# Editing a minibinder against NifZ

The target is the nitrogen fixation protein NifZ from Gammaproteobacteria: MLIDTLAPGDIIYAADDIVNDGSLPGLPDDALIAEKDRRGVIINTGHLEENPDKVLVLVRFETGVAAGELGPAVACWPDELYIPMDNMN

The starting design is a minibinder of 66 residues: QVRYRAYILFREPLASGNTRAILAVSREEIPPGRRYRYGPFDVELDPDGRIVASDSPFLERLDLLQ

Folding the sequences together gives this model.
Amino acid sequence: MLIDTLAPGDIIYAADDIVNDGSLPGLPDDALIAEKDRRGVIINTGHLEENPDKVLVLVRFETGVAAGELGPAVACWPDELYIPMDNMN
Amino acid sequence: QVRYRAYILFREPLASGNTRAILAVSREEIPPGRRYRYGPFDVELDPDGRIVASDSPFLERLDLLQ
């Protein structure tokens, strides 16, 4: 996955179910944040200052309720996401 | 054994000289196991990188984010 090419506004997908592991205190533990293959939008990316290779991606996933409606921002590990094949170039 | 790490996901300079930032925190087991993510948190940083305001009481418990 070419994570270095990701930019705000890009489309991304959940590689597997993403659940609340206690990090979002407004939601129950194990609550589903995004099901596998859920489409989302990249808000921004960040890295550790001491190790730029360690990256997190801030994503808002579509809620599946209203067309185009986005849920809350979630910090995702790169291995929790995949990009469309068309954007790999 | 666990390690906490802070990621700066967004920065915006403020007229005060401080910085508004969005942070995320990872908790990683050593040796590798389950990973936890906390945040995003909306914070204000001073010029030295210290958190002077935050939208989450959770960061008070993780004083290691400085």
């Amino acid at each position: 996955m070419l994570i270095d090419t990701l930019a705000p506004g890009d489309i991304i997908y959940a590689a597997d179910d993403i659940v609340n592991d206690g990090s979002l205190p407004g939601l129950p533990d194990d609550a589903l944040i995004a099901e596998k293959d859920r489409r989302g939008v990249i808000i921004n990316t960040g890295h550790l200052e001491e190790n730029p290779d360690k990256v997190l991606v801030l994503v808002r996933f579509e809620t599946g309720v209203a067309a185009g409606e986005l849920g809350p921002a979630v910090a995702c590990w790169p291995d929790e996401l995949y990009i469309p094949m068309d954007n790999m170039n | 054994q666990v390690r906490y790490r802070a990621y700066i996901l967004f920065r915006e300079p403020l007229a005060s000289g401080n910085t508004r930032a969005i942070l995320a925190v990872s908790r990683e087991e050593i040796p590798p196991g389950r990973r936890y993510r906390y945040g995003p948190f909306d914070v204000e940083l001073d010029p030295d990188g210290r958190i002077v305001a935050s939208d989450s009481p959770f960061l008070e418990r993780l004083d290691l984010l400085q």

The site on NifZ combines strands and loops. Target Leu48, Leu56 and Leu58 offer a hydrophobic surface, met initially by binder Arg5, Tyr7, Leu9 and Pro40. Target Glu49, Asp79 and Glu80 form salt bridges with binder Arg11, Arg35 and Arg37, respectively, while the target loop around Asp21 and Ser23 supplies hydrogen bond partners.

All structures and outcomes here are computed, not measured, and real binding may differ. Each mutant is made from and compared with the baseline, the best design so far.

## I22T/R35K

Should I22T/R35K be made, recognition of the target is predicted to deteriorate. In the baseline, binder Ile22 grazes target Leu58, while binder Arg35 lies against target Trp77 and pairs with Asp79. The mutant cannot be placed reliably. Lysine keeps the charge but lacks the flat guanidinium group that suits an aromatic neighbour, though either edit could be responsible.

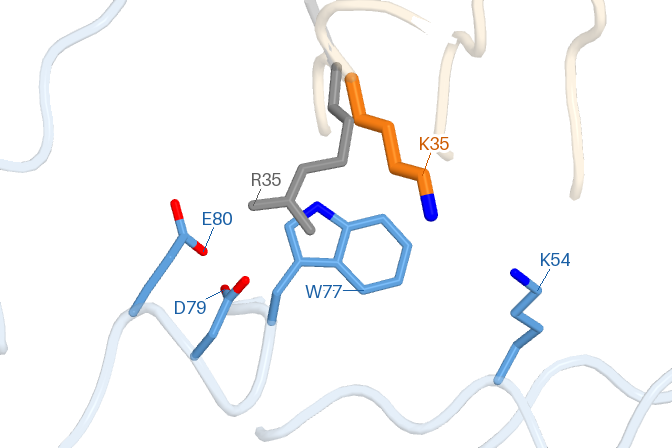
R35K near target Trp77, Asp79 and Glu80, with the old side chain gray, the new one orange and target residues blue. The close-ups each come from a single predicted structure, whose polar contacts are dashed; the text goes by what most predictions agree on, which may be fewer bonds.

## A24G/E28H

It seems that A24G/E28H, placed in the baseline, is unfavorable to predicted binding. Binder Ala24 only brushes target Leu56 and Ala75, as binder Glu28 does target Trp77, and the mutant's docking is uncertain. Such light contacts explain little, although glycine may loosen the binder's second strand.

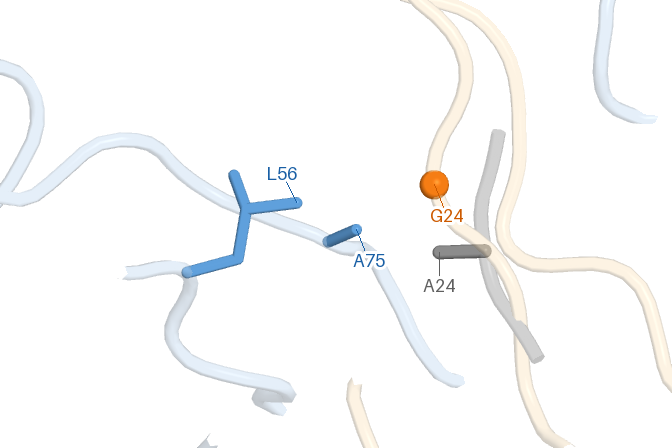
A24G beside target Leu56 and Ala75.

## Y7F/R37L

Swap in Y7F/R37L and the design is expected to end up a weaker binder. Binder Tyr7 rests on a target patch including Leu48, Lys54 and Leu56. Binder Arg37 pairs with target Glu80 and hydrogen bonds to the Ala75 backbone, neither of which a leucine side chain can do. No dependable complex emerges, and the lost tyrosine hydroxyl may also contribute.

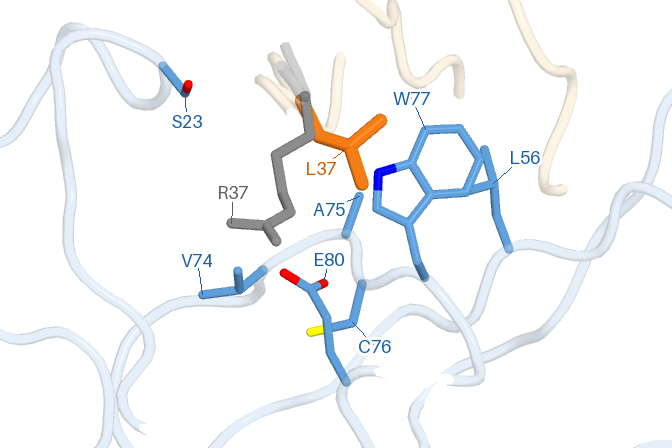
R37L among target Ser23, Ala75, Trp77 and Glu80.

## Y36Q

For Y36Q, predicted affinity is improved. In a binder loop, Tyr36 leans against target Asp21, whereas Gln36 hydrogen bonds to that residue's backbone. Neighbouring binder Arg37 gains a hydrogen bond to target Ser23 and loses its backbone bond to Asp21. A flexible amide plausibly suits this polar target loop better than a ring does. This mutant becomes the baseline.

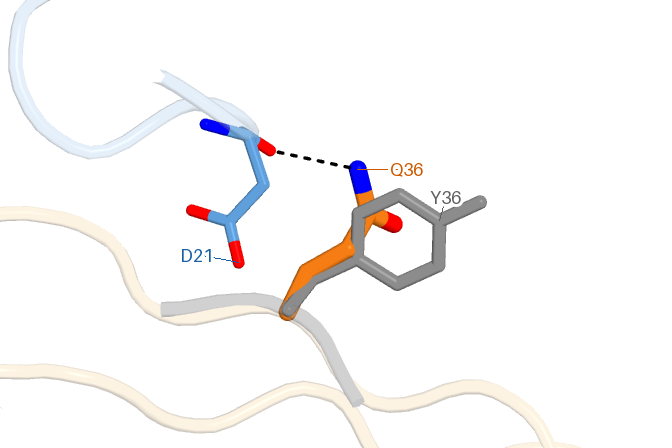
Y36Q next to target Asp21.

## Y7D/A15P

Should Y7D/A15P be made, modelled recognition deteriorates sharply. Binder Tyr7 covers target His47, Leu48 and Lys54 through Leu56, while binder Ala15, in a loop, has no lasting contact. The mutant finds no clear position. Losing the ring may be costly in this arrangement, or proline may distort the loop; the pair cannot tell us which.

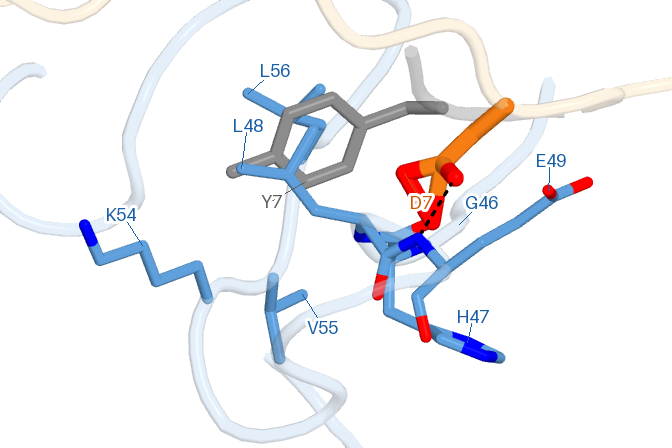
Y7D with target His47, Leu48, Lys54 and Leu56.

## I8T/Y38F

The pair I8T/Y38F seems inconsequential for computed binding. Binder position 8 stays marginal, with isoleucine skimming target Gly46 and threonine skimming Thr45 through His47. Binder Tyr38 sits against target Gly22, which Phe38 touches more lightly, and binder Arg37 loses a hydrogen bond to target Ser23. These small differences appear tolerable, and the baseline is kept.

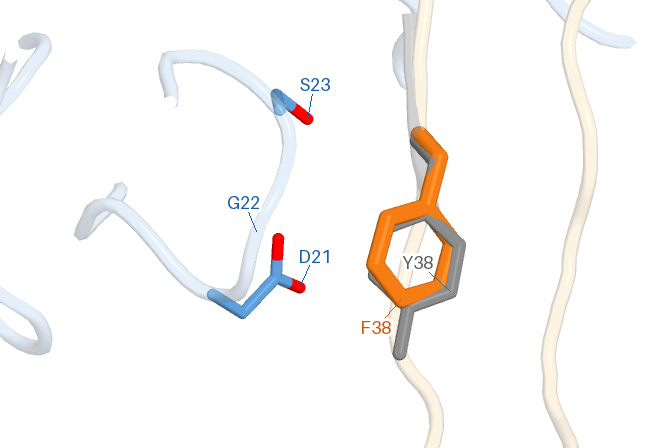
Y38F beside target Asp21, Gly22 and Ser23.

## E28Q/R35M

Swap in E28Q/R35M and the predicted result is a much weaker binder. Binder Glu28 lies at the fringe of target Lys54 and Trp77. Methionine at binder position 35 could still cover Trp77, but cannot replace arginine's salt bridge to target Asp79. That is a plausible cause, though the edits are not separated and the mutant's geometry is unresolved.

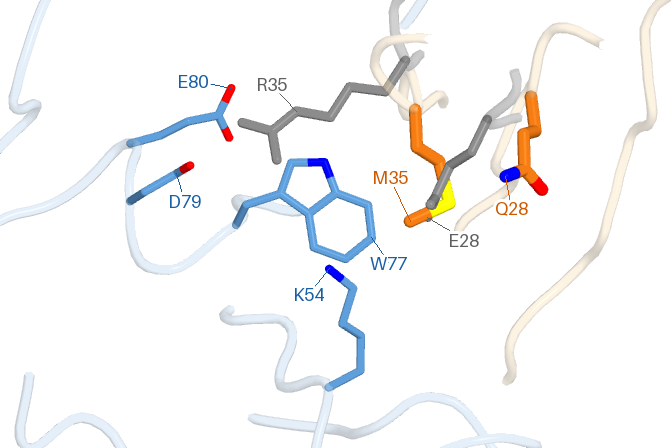
R35M and E28Q near target Lys54, Trp77, Asp79 and Glu80.

## R35A/G39Q

For R35A/G39Q, computed affinity is compromised. Alanine is too short to reproduce binder Arg35's contacts with target Trp77 and Asp79. Binder Gly39, in the third strand, lies just within reach of target Ser23, where glutamine might crowd the loop. With no trustworthy model of the new complex, both explanations remain open.

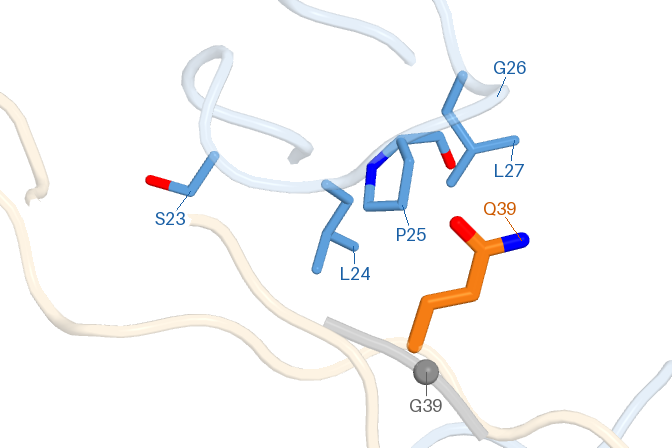
G39Q beside the target loop from Ser23 to Leu27.

## R37K/Y38T

Should R37K/Y38T be made, recognition is expected to deteriorate greatly. Binder Arg37 now bridges target Asp21 and Glu80, hydrogen bonds to Ser23 and the Ala75 backbone, and rests on Trp77. The mutant has no settled placement. Lysine probably cannot serve so many partners at once, although threonine also removes the binder ring lying against target Gly22.

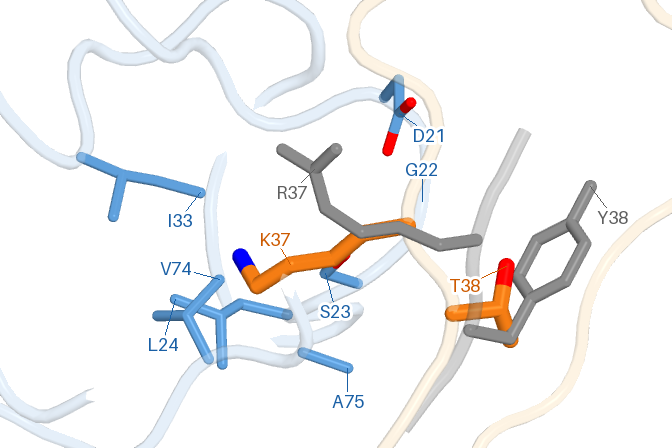
R37K and Y38T laid onto the baseline pose, with target Asp21, Gly22, Ser23 and Ala75.

## L9M/S26Y

It seems that L9M/S26Y is strongly unfavorable to modelled binding. Binder Leu9 fits against target Gly46, Leu56 and Leu58, and binder Ser26 against target Trp77. The new contacts cannot be read with confidence. Methionine may fit the hydrophobic patch less neatly, or tyrosine may be too bulky for the space serine occupies.

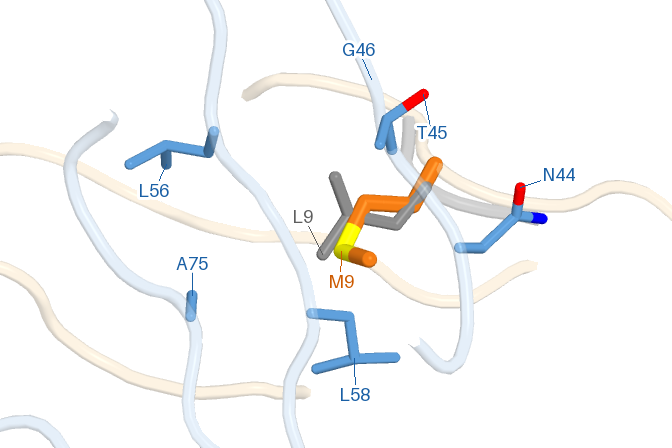
L9M laid onto the baseline pose, with target Asn44, Gly46, Leu56 and Leu58.

## Y7T/L9H

Swap in Y7T/L9H and the design is predicted to bind far more weakly. Binder Tyr7 and Leu9 project from the same face of the first strand, together covering target Leu48, Leu56 and Leu58. Shrinking one and making the other polar probably strips away much of that cover, and no convincing docking remains.

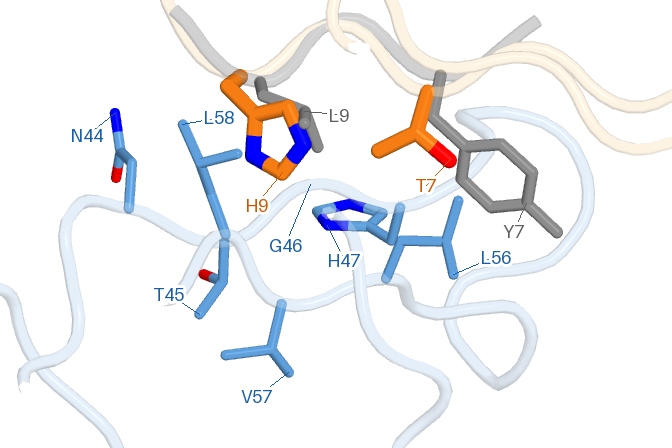
Y7T and L9H overlaid on the baseline pose, near target Gly46, His47, Leu56 and Leu58.

## R37Y/G39D

For R37Y/G39D, expected affinity is severely compromised. Tyrosine cannot keep binder Arg37's salt bridges to target Asp21 and Glu80. Aspartate at binder position 39, near target Ser23, adds negative charge beside an already acidic region. Either could explain why the mutant lacks a well-defined position.

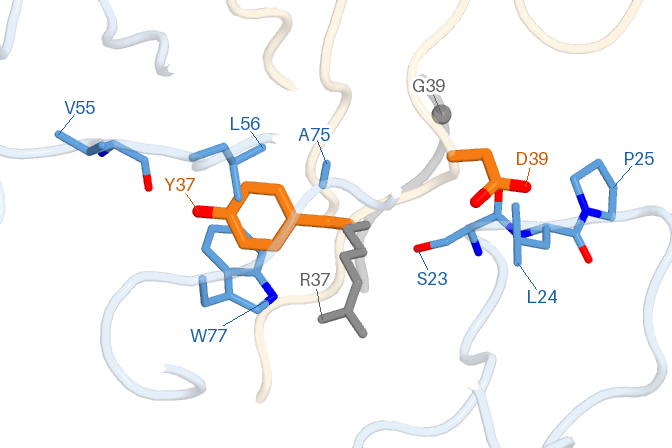
R37Y and G39D overlaid on the baseline pose, near target Ser23, Leu24, Ala75 and Trp77.

## R37Y

Should R37Y be made alone, predicted recognition again deteriorates sharply. The complex is again uncertain, so this edit suffices for a large loss without G39D. The likely reason is that a rigid, neutral ring cannot link target Asp21, Ser23, Ala75 and Glu80 as binder Arg37 does.

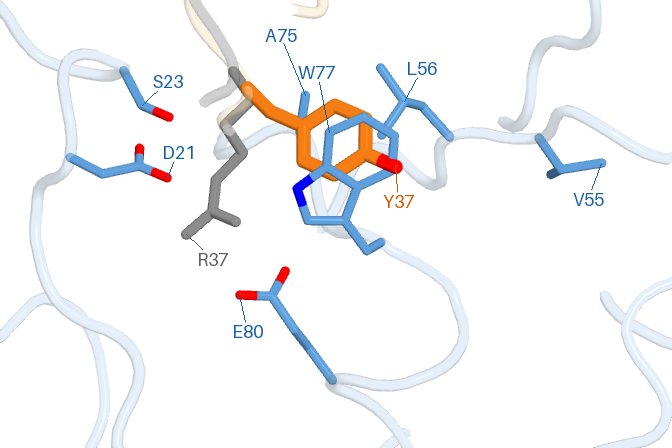
R37Y laid onto the baseline pose, among target Asp21, Ser23, Ala75, Trp77 and Glu80.

## R5P

Placed in the baseline, R5P appears unfavorable to predicted binding. Binder Arg5 contacts target Leu48 but sits close to the like charge of Lys54. Any relief from that repulsion seems outweighed, as the mutant cannot be docked reliably. Proline lacks both arginine's reach and a backbone NH, so it may also disturb the first strand.

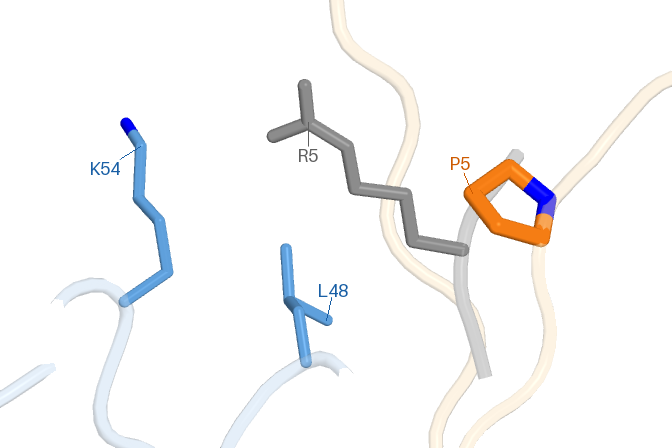
R5P near target Leu48 and Lys54.

## I30T/G39A

Swap in I30T/G39A and the design ends up a stronger binder in the prediction. Where binder Gly39 only grazes target Ser23, Ala39 nestles against Leu24, a natural partner for a methyl group. Binder Thr30 lightly meets target Asp21, whereas Ile30 has no steady contact.

The whole binder also shifts. Its Ile8 gains packing and a backbone-to-backbone hydrogen bond with target Glu49, its Tyr7 leaves target His47 and Lys54 for Glu50, and its Arg5 leaves target Leu48. The benefit may come from this rearrangement as a whole. Both edits enter the baseline.

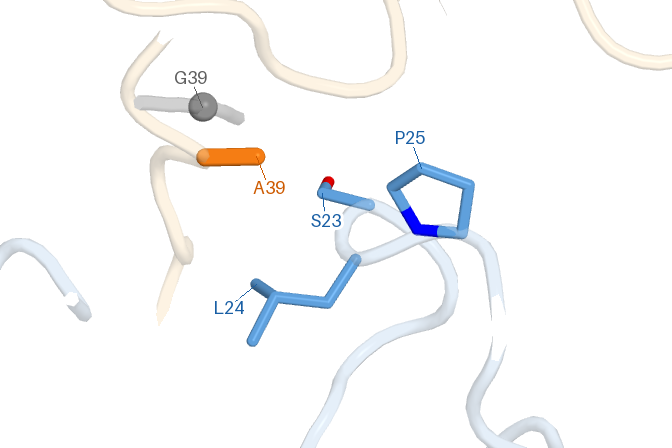
G39A beside target Ser23, Leu24 and Pro25.

## S26L/R34E

For S26L/R34E, modelled affinity is compromised. In the shifted baseline, binder Arg34 contacts target Val19 and forms a salt bridge with Asp30, while binder Ser26 skims target Asp21 and Ser23. Neither replacement holds a contact. Binder Arg27 also loses target Asp21, and binder Leu9 loses target Leu58, despite some new packing elsewhere. Charge reversal near Asp30 is a likely contributor.

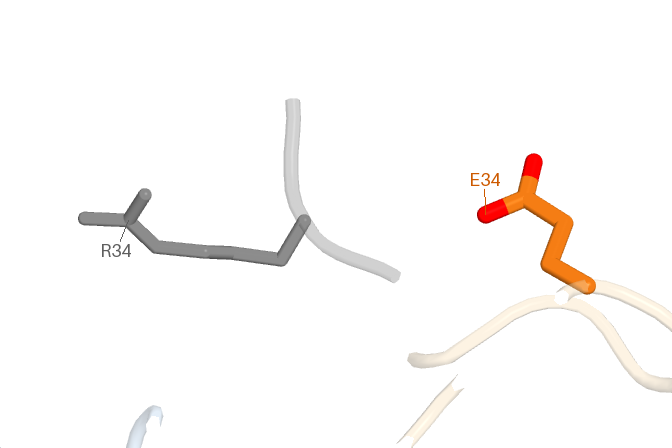
R34E with the old binder laid onto the new pose and no target residue near enough to draw.

## R35D/F58V

Should R35D/F58V be made, recognition is expected to deteriorate. Binder Arg35 now pairs with both target Asp79 and Glu80; Asp35 merely brushes target Asp21 and Trp77. In the binder's helix, Val58 keeps phenylalanine's contact with target Pro25 but not Gly26. Binder Leu62 gains Pro25, while binder Leu9 loses packing on the target strands. The missing salt bridges probably matter, though their effect is not isolated.

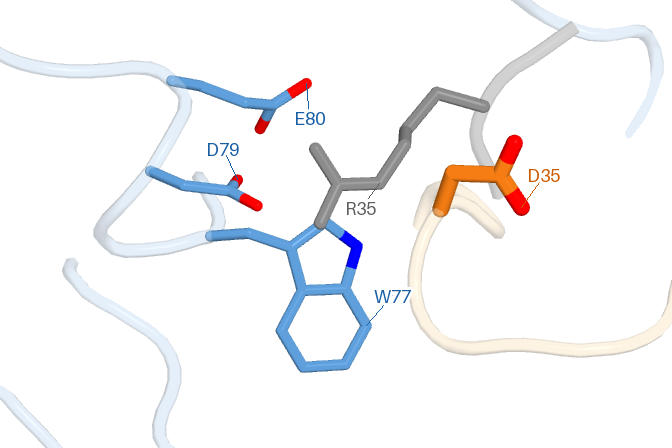
R35D near target Trp77, Asp79 and Glu80.

## Y7D/E29K

It seems that Y7D/E29K is favorable to predicted binding. Binder Asp7 keeps tyrosine's contacts with target Leu48 and Glu50, and adds hydrogen bonds to the backbone of Glu49, Glu50 and Asn51 and to the Asn51 side chain. A carboxylate is well suited to accepting bonds from a loop's NH groups. Binder Tyr38 also gains a hydrogen bond to target Lys54. Binder position 29 has no steady contact before or after, though lysine could help through overall charge.

Both edits are carried forward. Y7D fares very differently here than alongside A15P, which may reflect the shifted pose, the different partner edit, or both.

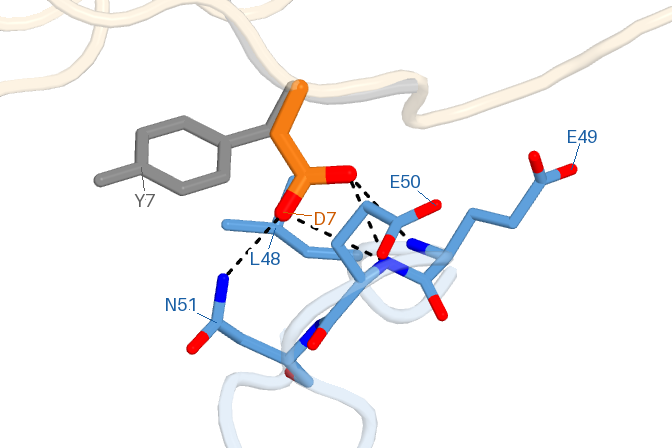
Y7D with target Leu48, Glu49, Glu50 and Asn51.

## F10V/L64I

Swap in F10V/L64I and the computed result is a stronger binder. Binder Phe10 lies across target Asn44 through Gly46 and Leu58, whereas Val10 only skims Asn44 and Thr45. Binder Ile22 now reaches target Leu58 and binder Gln36 bonds to target Lys54, while binder Pro31 and Arg37 lose some packing. Binder position 64 has no steady contact either way. The smaller valine may let its neighbours settle, but the contacts do not clearly explain the gain. Both edits are kept.

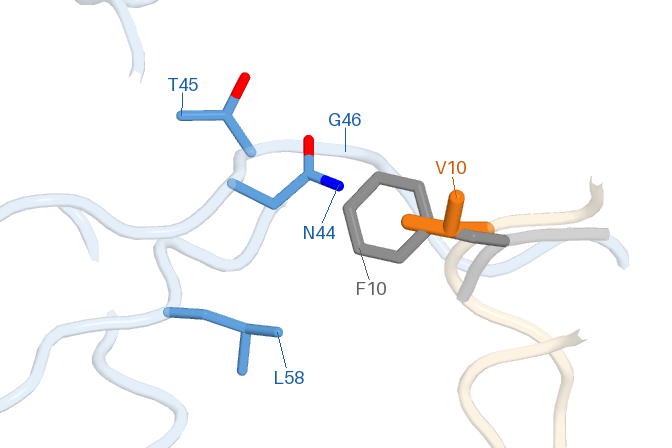
F10V beside target Asn44, Thr45, Gly46 and Leu58.

## Y7D/F10V/E29K/I30T/Y36Q/G39A/L64I together

This last mutant is the best overall, predicted to bind far better than the start and with a confidently modelled interface: QVRYRADILVREPLASGNTRAILAVSREKTPPGRRQRYAPFDVELDPDGRIVASDSPFLERLDILQ

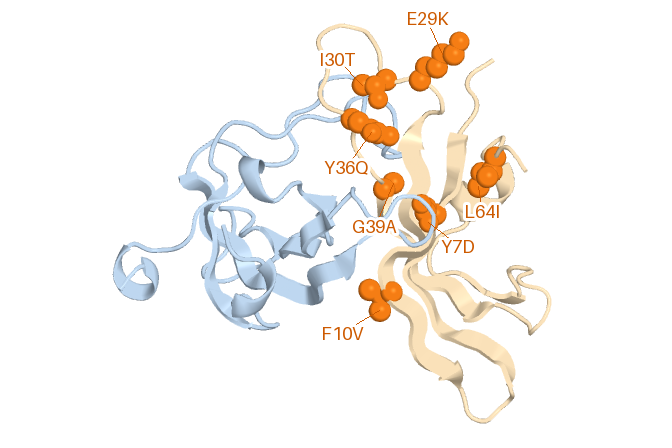
The final complex, with the target pale blue, the binder pale orange and side chains that differ from the start as orange spheres.

## What NifZ wants from a binder

The predictions favor arginines facing the target's acidic residues. Binder Arg37 has the clearest support: it links the target's Asp21 loop to Ala75 and Glu80, and every mutant replacing it fares worse. Binder Arg35 meets target Trp77 and Asp79, and binder Arg34 pairs with target Asp30, although the evidence for both comes from paired edits. Binder Arg11 pairs with target Glu49 but is untested.

They also favor hydrophobic cover around target Leu56 and Leu58, supplied by binder Leu9, Ile22, Tyr38 and Pro40. A small alanine at binder position 39 suits target Leu24, with binder Phe41 and Phe58 against target Pro25. Polar groups do well where they find hydrogen bonds: binder Gln36 with target Lys54 and, in the final pose, binder Asp7 and the Ile8 backbone with the target loop from Glu49 to Asn51.

The predictions discourage removing or reversing the charges at binder positions 34, 35 and 37, and placing proline at position 5. More tentatively, they argue against replacing binder Leu9 or putting bulky side chains at binder positions 26 and 39.